Substitutions in an antibody Fv against a Caldisphaera DUF424 protein

The target is a DUF424 domain-containing protein from Caldisphaera.

Target sequence: MSYYINIINLETGEIMISMADKEIIGKKFEQRDGIVIDVDQNFYGSKLVDDEEALIYLKSADILILTGSKIVDMAIKEGIVNPDSVLEINGVKHVQVYKFAF

Starting Fv, each chain numbered sequentially: VH: EVQLLESGGGLVQPGGSLRLSCAASGFTFSNNAMSWVRQAPGKGLEWVSAISDSGDRTYYADSVKGRFTISRDNSKNTLYLQMNSLRDEDTAVYYCAKIFTFVGAFVFSDWGQGTLVTVSS VL: DIQMTQSPSSLSASVGDRVTITCQASQDIGYALNWYQQRPGKAPKLLIFEATILATGVPSRFSGSGSGTDFTFTISSLQPEDIATYYCQQFITASPTFGQGTKLEIK

Structure prediction before any mutation:
Amino acid sequence: MSYYINIINLETGEIMISMADKEIIGKKFEQRDGIVIDVDQNFYGSKLVDDEEALIYLKSADILILTGSKIVDMAIKEGIVNPDSVLEINGVKHVQVYKFAF
Amino acid sequence: EVQLLESGGGLVQPGGSLRLSCAASGFTFSNNAMSWVRQAPGKGLEWVSAISDSGDRTYYADSVKGRFTISRDNSKNTLYLQMNSLRDEDTAVYYCAKIFTFVGAFVFSDWGQGTLVTVSS
Amino acid sequence: DIQMTQSPSSLSASVGDRVTITCQASQDIGYALNWYQQRPGKAPKLLIFEATILATGVPSRFSGSGSGTDFTFTISSLQPEDIATYYCQQFITASPTFGQGTKLEIK
């Protein structure tokens, strides 16, 4: 089990899935004043999944919020995330994907 | 340097029509979704419409749906807004906005200076 | 539509002050929130996207925080050029909406 996951059904009908690497849960990462990645367990959830299950969720969500080099690199490898969209703070990768828009 | 230049605003009577244009330069226009956002005098910002990079998907605010048509000509680097059945509440400065490609959602990264549309009897 | 409520509607502060503006969404929007600055007579400018990420070229005195429904925009040390109206805007759906704006003046 390598990733925390939370599945959020928005009132407007979209499915938002947040995932974070297990090892970084509860941590904050800051580079220069003003940029903070907060790996809040309330947002990323308390349920753990392995690589196979995480990949299923990566493919099924309307909105993805991903934090951690392992989950982001998996999403890049599978062609779900454009590497140019990835924010990196102190070696931690973060990306948001909004599949419905453009 | 991204540049967006709106034109085609003016005074029009209720029920009339007007076509806005936005000339784009300084980026690959055909790779970017685009949007119109308006601001009534002394009021806040209101999203109007958006169009995908290829033009195959369009989105409209409920307040303009059925009256306004967004379009683009990628060979001319130009965004358009056809406004029909104009109403007094359509009076606003209309901004052309570039959507930030790397997010792929409604993030308006660059804005033109706007063109004023006045709907008055 | 998702309602975006900003607080306060207006404020005055002195150069060097820490300024805080809040934005509340009517439903959970994750991190799908932007902050814009509109100086008098000018077009809006993107300052912060995805709630926390500074746009290119934006001074580090500007910051954003929050997720879900409650968001905060902060100017750590107010400068004279920061006179503007500030807007939040959600983009969790294909129907983006703006807050009503917060007018910031310098005493």

All structures and changes in binding here are computed, not measured.

The first design is heavy Ile99Val with light Phe91Ile, in the two CDR3 loops, where the original residues contact target Phe102 and Tyr98, respectively. Grafting these onto the starting Fv loosens its predicted grip. No reliable pose emerges, so the cause is unclear, though both substitutions remove hydrophobic bulk beside a target ring.

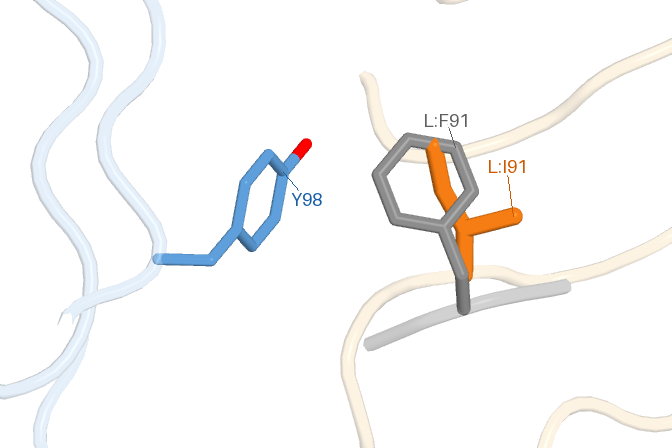
Light Phe91Ile near target Tyr98, with the old side chain gray, the new one orange and target residues blue. Each close-up shows one of several predicted models, with close polar atoms joined by dashes; only those that persist from model to model count as bonds in the text.

Heavy Phe106Ile replaces a CDR-H3 ring lying against target Phe102. On this prediction, binding would be about the same. Isoleucine keeps that contact, while two contacts from other residues to target Phe100 lapse. An aliphatic side chain seems adequate in this setting, but the starting Fv remains the current lead.

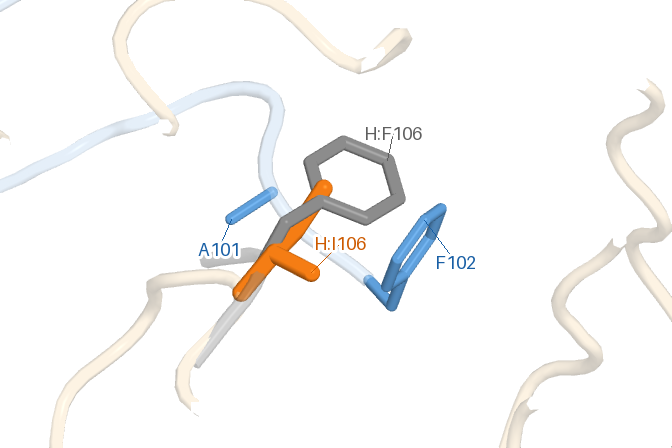
Heavy Phe106Ile near target Ala101 and Phe102.

Next comes heavy Tyr59Leu with light Thr52Tyr/Phe91Ser. Heavy Tyr59, in CDR-H2, touches target Phe102 and hydrogen-bonds to the backbone of target Phe100 and Ala101. Light Thr52 grazes target residues 34 to 36, and light Phe91 meets target Tyr98. This variant's engagement with the target likely fades. Its pose is uncertain, so the loss of two rings is only a possible cause.

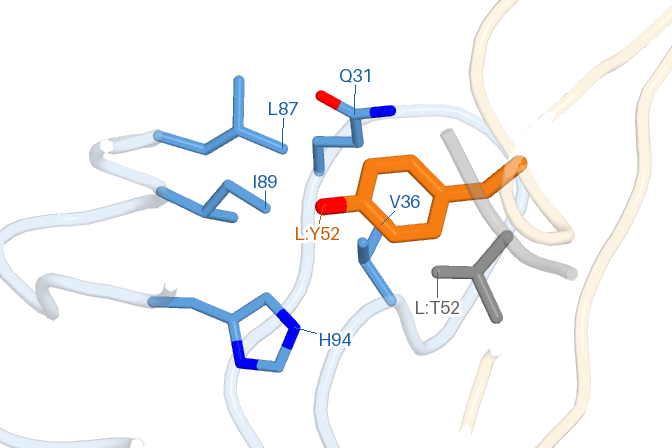
Light Thr52Tyr near target Val36, Leu87 and Ile89.

Heavy Tyr59Phe removes just the hydroxyl from the residue bonded to the target backbone. Summary of the prediction: a neutral change, not carried forward. The ring still meets target Phe102 while both hydrogen bonds disappear, suggesting that they add little.

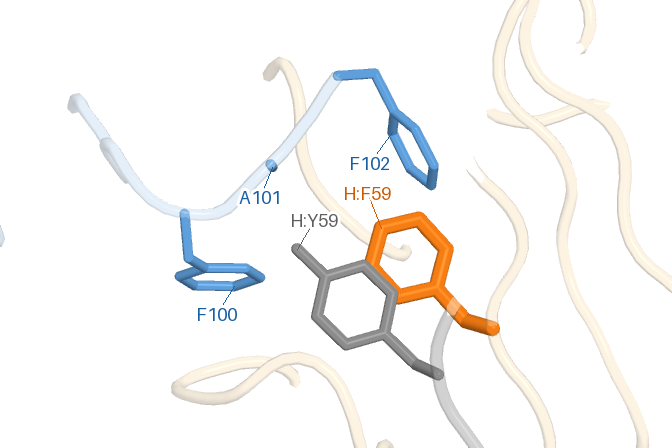
Heavy Tyr59Phe near target Phe100, Ala101 and Phe102.

Light Tyr31Thr shrinks a CDR-L1 residue that touches target Phe43 and Ile65 and hydrogen-bonds to the backbone of target Asp38. Under this variant, interaction is predicted to be favoured, and it becomes the current lead. Threonine stays against target Phe43 and hydrogen-bonds to target Gln96, while light Glu50 gains bonds to target His94 and Gln96. The smaller side chain may let the light chain settle more comfortably.

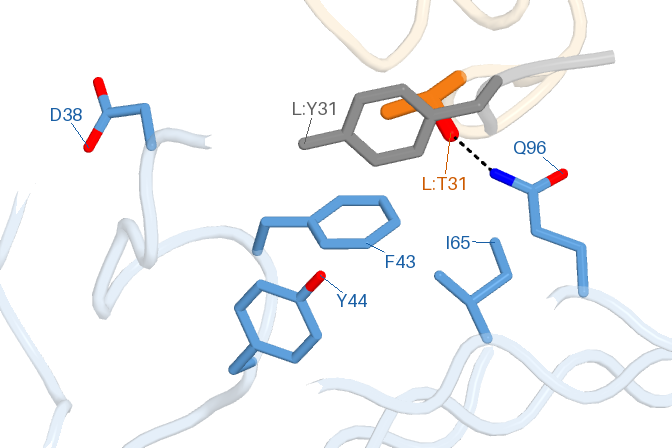
Light Tyr31Thr near target Asp38, Phe43 and Gln96.

Light Glu50Ile/Ile92Val alters that CDR-L2 glutamate and a CDR-L3 residue resting on target Leu10 and Ile63. In the modelled complex, this is an affinity-enhancing change, and both substitutions are kept. Light Ile50 contacts target Gln96 without hydrogen bonds, light Val92 only brushes the target, and heavy Gly104 gains a backbone bond to target Phe102. Avoiding the burial of a charge may help, but neither substitution is isolated.

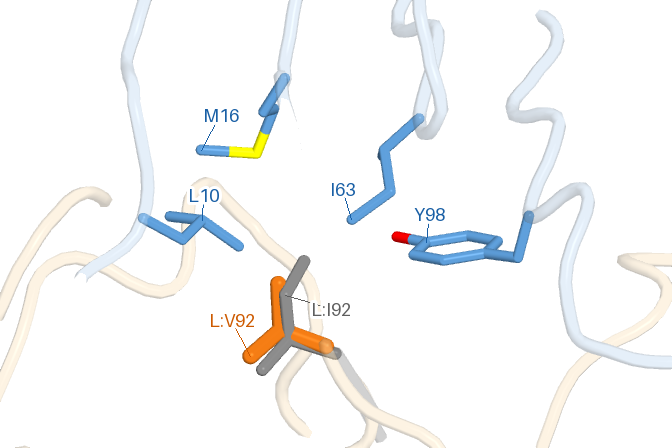
Light Ile92Val near target Leu10, Met16 and Ile63.

Heavy Val103Tyr comes with light Asp28Trp/Phe91Tyr. Heavy Val103 and light Phe91 both touch target Tyr98, and light Asp28 touches target Ile8. Grafting these onto the current lead improves its predicted grip, and all three carry forward. Heavy Tyr103 lies against target Val86 and Leu87, and light Trp28 spans target Ile8, Leu10 and Phe43. Light Tyr91 stays on target Tyr98, now joined by heavy Phe106. Broader cover of hydrophobic surface plausibly explains the joint gain.

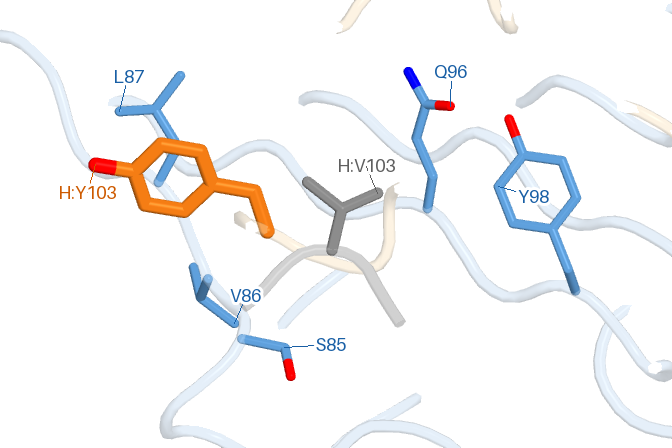
Heavy Val103Tyr near target Val86, Leu87 and Tyr98.

Light Leu54Phe/Pro96Leu changes a CDR-L2 residue with no lasting contact and a CDR-L3 residue against target Phe102. On this prediction, the pair would make binding stronger, and it joins the current lead. Light Leu96 keeps the proline's contact. Light Phe54 reaches target Arg32, which also gains a hydrogen bond from the light Val58 backbone. Rings pair well with arginine, so this extension of the interface may contribute.

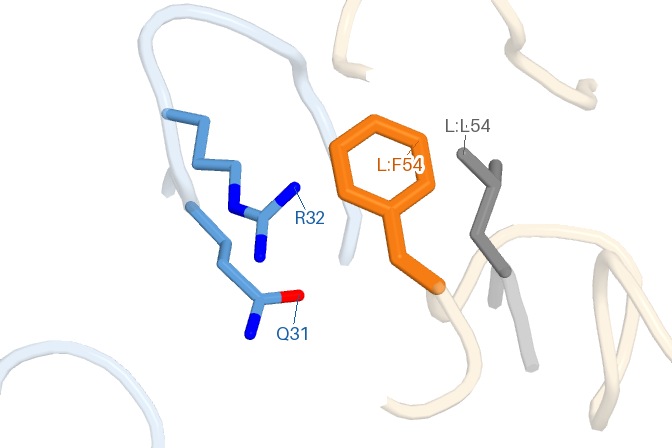
Light Leu54Phe near target Gln31 and Arg32.

Heavy Tyr59Val/Tyr103Ser comes with light Ala94Tyr. Heavy Tyr59 touches target Phe102, heavy Tyr103 covers target Ser85 to Leu87, and light Ala94 meets target Phe100 and Phe102. Engagement likely fades sharply. Heavy Val59 retains its contact, but heavy Ser103 offers only a backbone hydrogen bond to target Ser85, and light Tyr94 touches only target Phe100. Heavy Ile99 also leaves target Phe102, so thinner packing at several sites may be responsible.

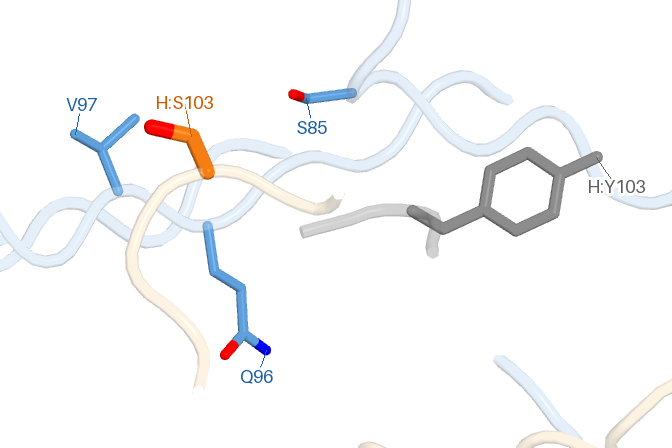
Heavy Tyr103Ser near target Ser85, Gln96 and Val97, with the old binder laid onto the new pose.

Light Gly30Leu adds a side chain where CDR-L1 skims target Met16, Phe43 and Ile65. Summary of the prediction: a large setback. Leucine contacts all three, but light Trp28, Thr52 and Ser67 lose their respective contacts with target Leu10, Val36 and Phe43. The added bulk probably displaces its neighbours, or the loop may need glycine's flexibility.

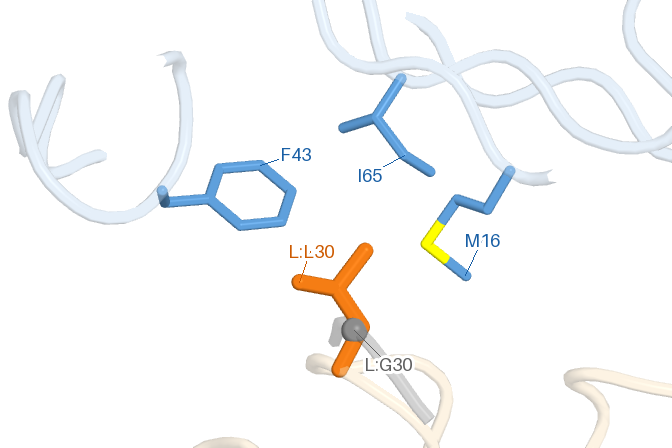
Light Gly30Leu near target Met16, Phe43 and Ile65.

Heavy Phe106Ile returns with light Ile29Val. The heavy-chain ring now spans target Tyr98 and Phe102, while light Ile29 brushes target Met16. Interaction is predicted to be strongly disfavoured. Heavy Ile106 meets target Ala101 and Phe102 but misses Tyr98, and light Val29 has no persistent contact. The ring may matter more now that it bridges two aromatics, or valine may support CDR-L1 less well.

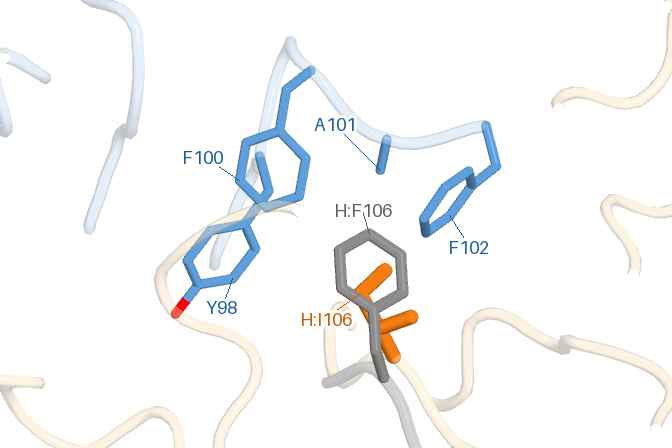
Heavy Phe106Ile near target Tyr98, Ala101 and Phe102.

Heavy Phe106Ile is then combined with light Gly30Pro/Tyr91Asn, replacing two rings that contact target Tyr98 and the glycine near target Phe43. In the model, this is a strongly affinity-reducing change. No dependable pose is found, leaving lost ring packing and a stiffened loop as conjectures.

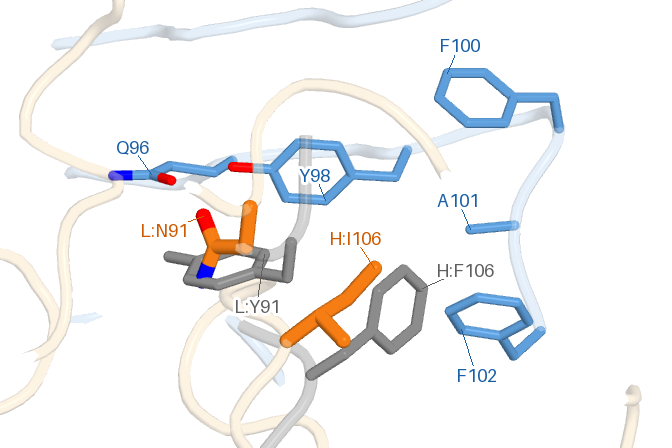
Heavy Phe106Ile and light Tyr91Asn near target Gln96, Tyr98 and Phe102.

Heavy Ser52Tyr/Tyr59Asn comes with light Val92Ile. Both CDR-H2 residues touch target Phe102, and light Val92 skims target Leu10 and Ile63. Grafting these onto the current lead loosens its predicted grip. Heavy Tyr52 contacts target Phe100 and Phe102 and bonds to the former's backbone, and light Ile92 regains its original contacts. Heavy Asn59, however, disengages, and the gains may not offset the lost ring.

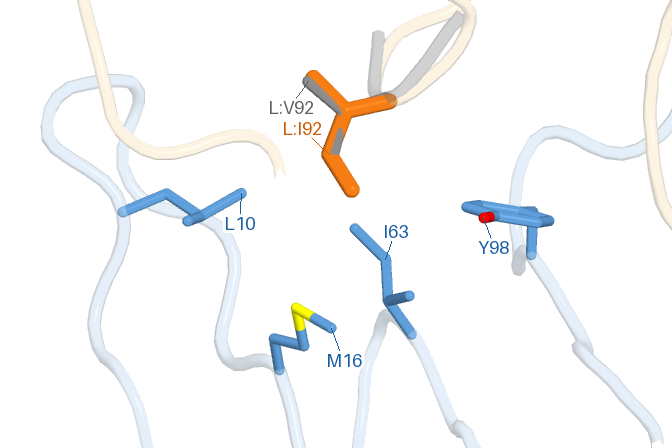
Light Val92Ile near target Leu10, Met16 and Ile63.

Heavy Phe106Val is paired with light Ile53Trp. The phenylalanine bridges target Tyr98 and Phe102, and the CDR-L2 isoleucine rests on target Val36 and Leu87. On this prediction, binding would be much weaker. Light Trp53 adds target Ile35, His94 and a bond to the Val36 backbone, but heavy Val106, Ala33, Ala50 and Ser52 all lose target Phe102. Disruption of that pocket probably outweighs the additions.

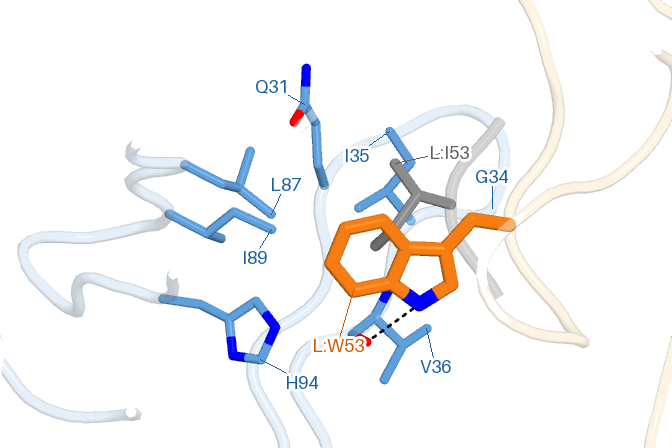
Light Ile53Trp near target Ile35, Val36, Leu87 and His94.

Light Ile29Thr/Phe54Asn/Tyr91Ile alters residues that respectively graze target Met16, contact target Arg32 and contact target Tyr98. Engagement likely fades steeply. Without a trustworthy pose the cause stays open, though two interface rings are removed at once.

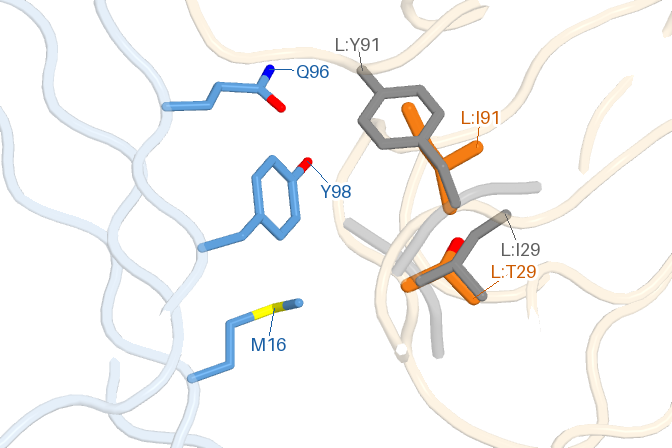
Light Tyr91Ile and Ile29Thr near target Met16, Gln96 and Tyr98.

Heavy Phe100Thr comes with light Ala94Pro. The CDR-H3 phenylalanine has no regular target contact, while the CDR-L3 alanine touches target Phe100 and Phe102. Summary of the prediction: an improvement, and the pair enters the current lead. Heavy Thr100 remains off the target, and light Pro94 keeps only target Phe102. The contacts do not explain the gain, though proline might steady the loop.

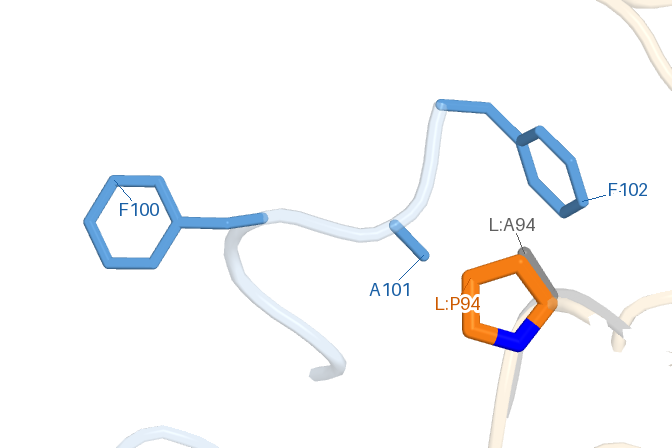
Light Ala94Pro near target Phe100, Ala101 and Phe102.

Heavy Ser52Arg with light Leu96Tyr enlarges two residues bordering target Phe102. Interaction is predicted to be essentially unaffected, so the current lead stands. Both retain that contact, while light Pro94 loses it. The pocket seems to tolerate this extra bulk without benefiting.

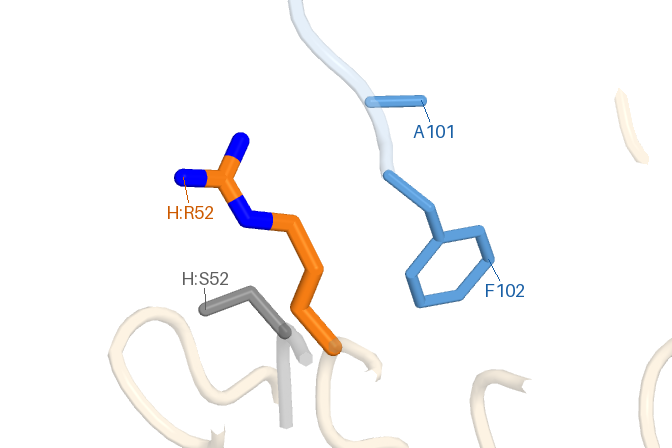
Heavy Ser52Arg near target Ala101 and Phe102.

Heavy Tyr59Glu comes with light Tyr91Asp/Pro94Val. Heavy Tyr59 and light Pro94 flank target Phe102, and light Tyr91 now only skims target Gln96 and Tyr98. In the model, this is a strongly affinity-reducing change. The pose is unresolved, but placing two acids beside aromatic surface could be costly.

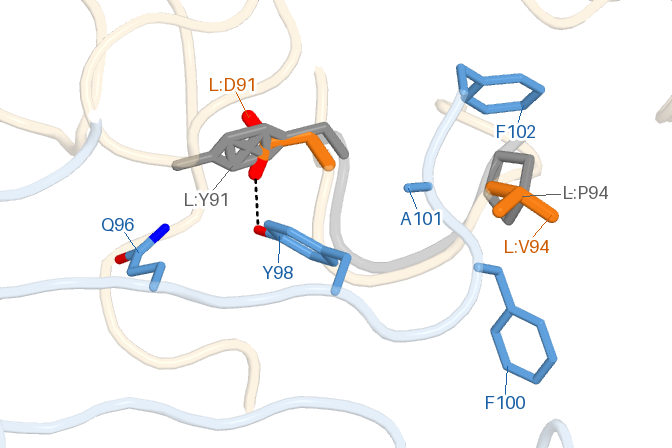
Light Pro94Val and Tyr91Asp near target Tyr98, Phe100 and Phe102.

The best design carries heavy Phe100Thr/Val103Tyr and light Asp28Trp/Tyr31Thr/Glu50Ile/Leu54Phe/Phe91Tyr/Ile92Val/Ala94Pro/Pro96Leu. It is predicted to bind far better than the starting Fv, with a confidently modelled interface.

Its sequence: VH: EVQLLESGGGLVQPGGSLRLSCAASGFTFSNNAMSWVRQAPGKGLEWVSAISDSGDRTYYADSVKGRFTISRDNSKNTLYLQMNSLRDEDTAVYYCAKITTFYGAFVFSDWGQGTLVTVSS VL: DIQMTQSPSSLSASVGDRVTITCQASQWIGTALNWYQQRPGKAPKLLIFIATIFATGVPSRFSGSGSGTDFTFTISSLQPEDIATYYCQQYVTPSLTFGQGTKLEIK

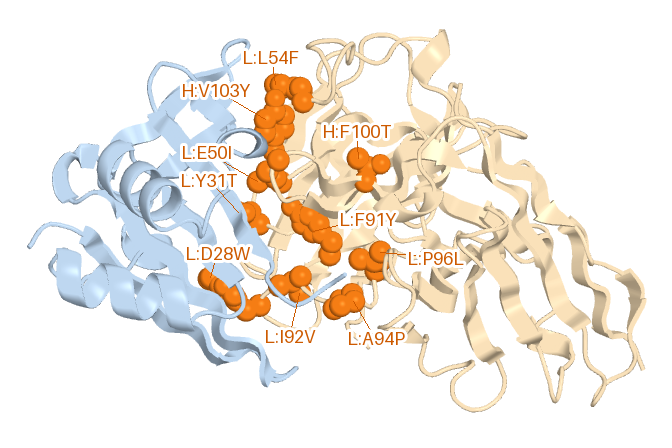
The whole final complex, with the target pale blue, the binder pale orange and side chains that differ from the start as orange spheres.

The predictions favour a largely hydrophobic pocket around the target's terminal Phe102, formed by heavy Ala33, Ala50, Ser52, Tyr59, Ile99 and Phe106 with light Pro94 and Leu96. At heavy 59 the ring appears to matter more than the hydroxyl. They also favour broad aromatic cover, with heavy Phe106 on target Tyr98, heavy Tyr103 on target Ser85 to Leu87, light Trp28 on target Ile8, Leu10 and Phe43, and light Phe54 on target Arg32. A small polar residue at light 31 suits target Gln96, and the best design keeps aliphatic light Ile53 against target Val36, Leu87 and Ile89.

The clearest thing to avoid is bulk at light Gly30, where added contacts come with much weaker predicted binding. Every design lacking a ring at heavy 59 or light 91 also fares worse, as do those that shrink heavy Phe106 once it reaches target Tyr98, although each includes other substitutions that may share the blame.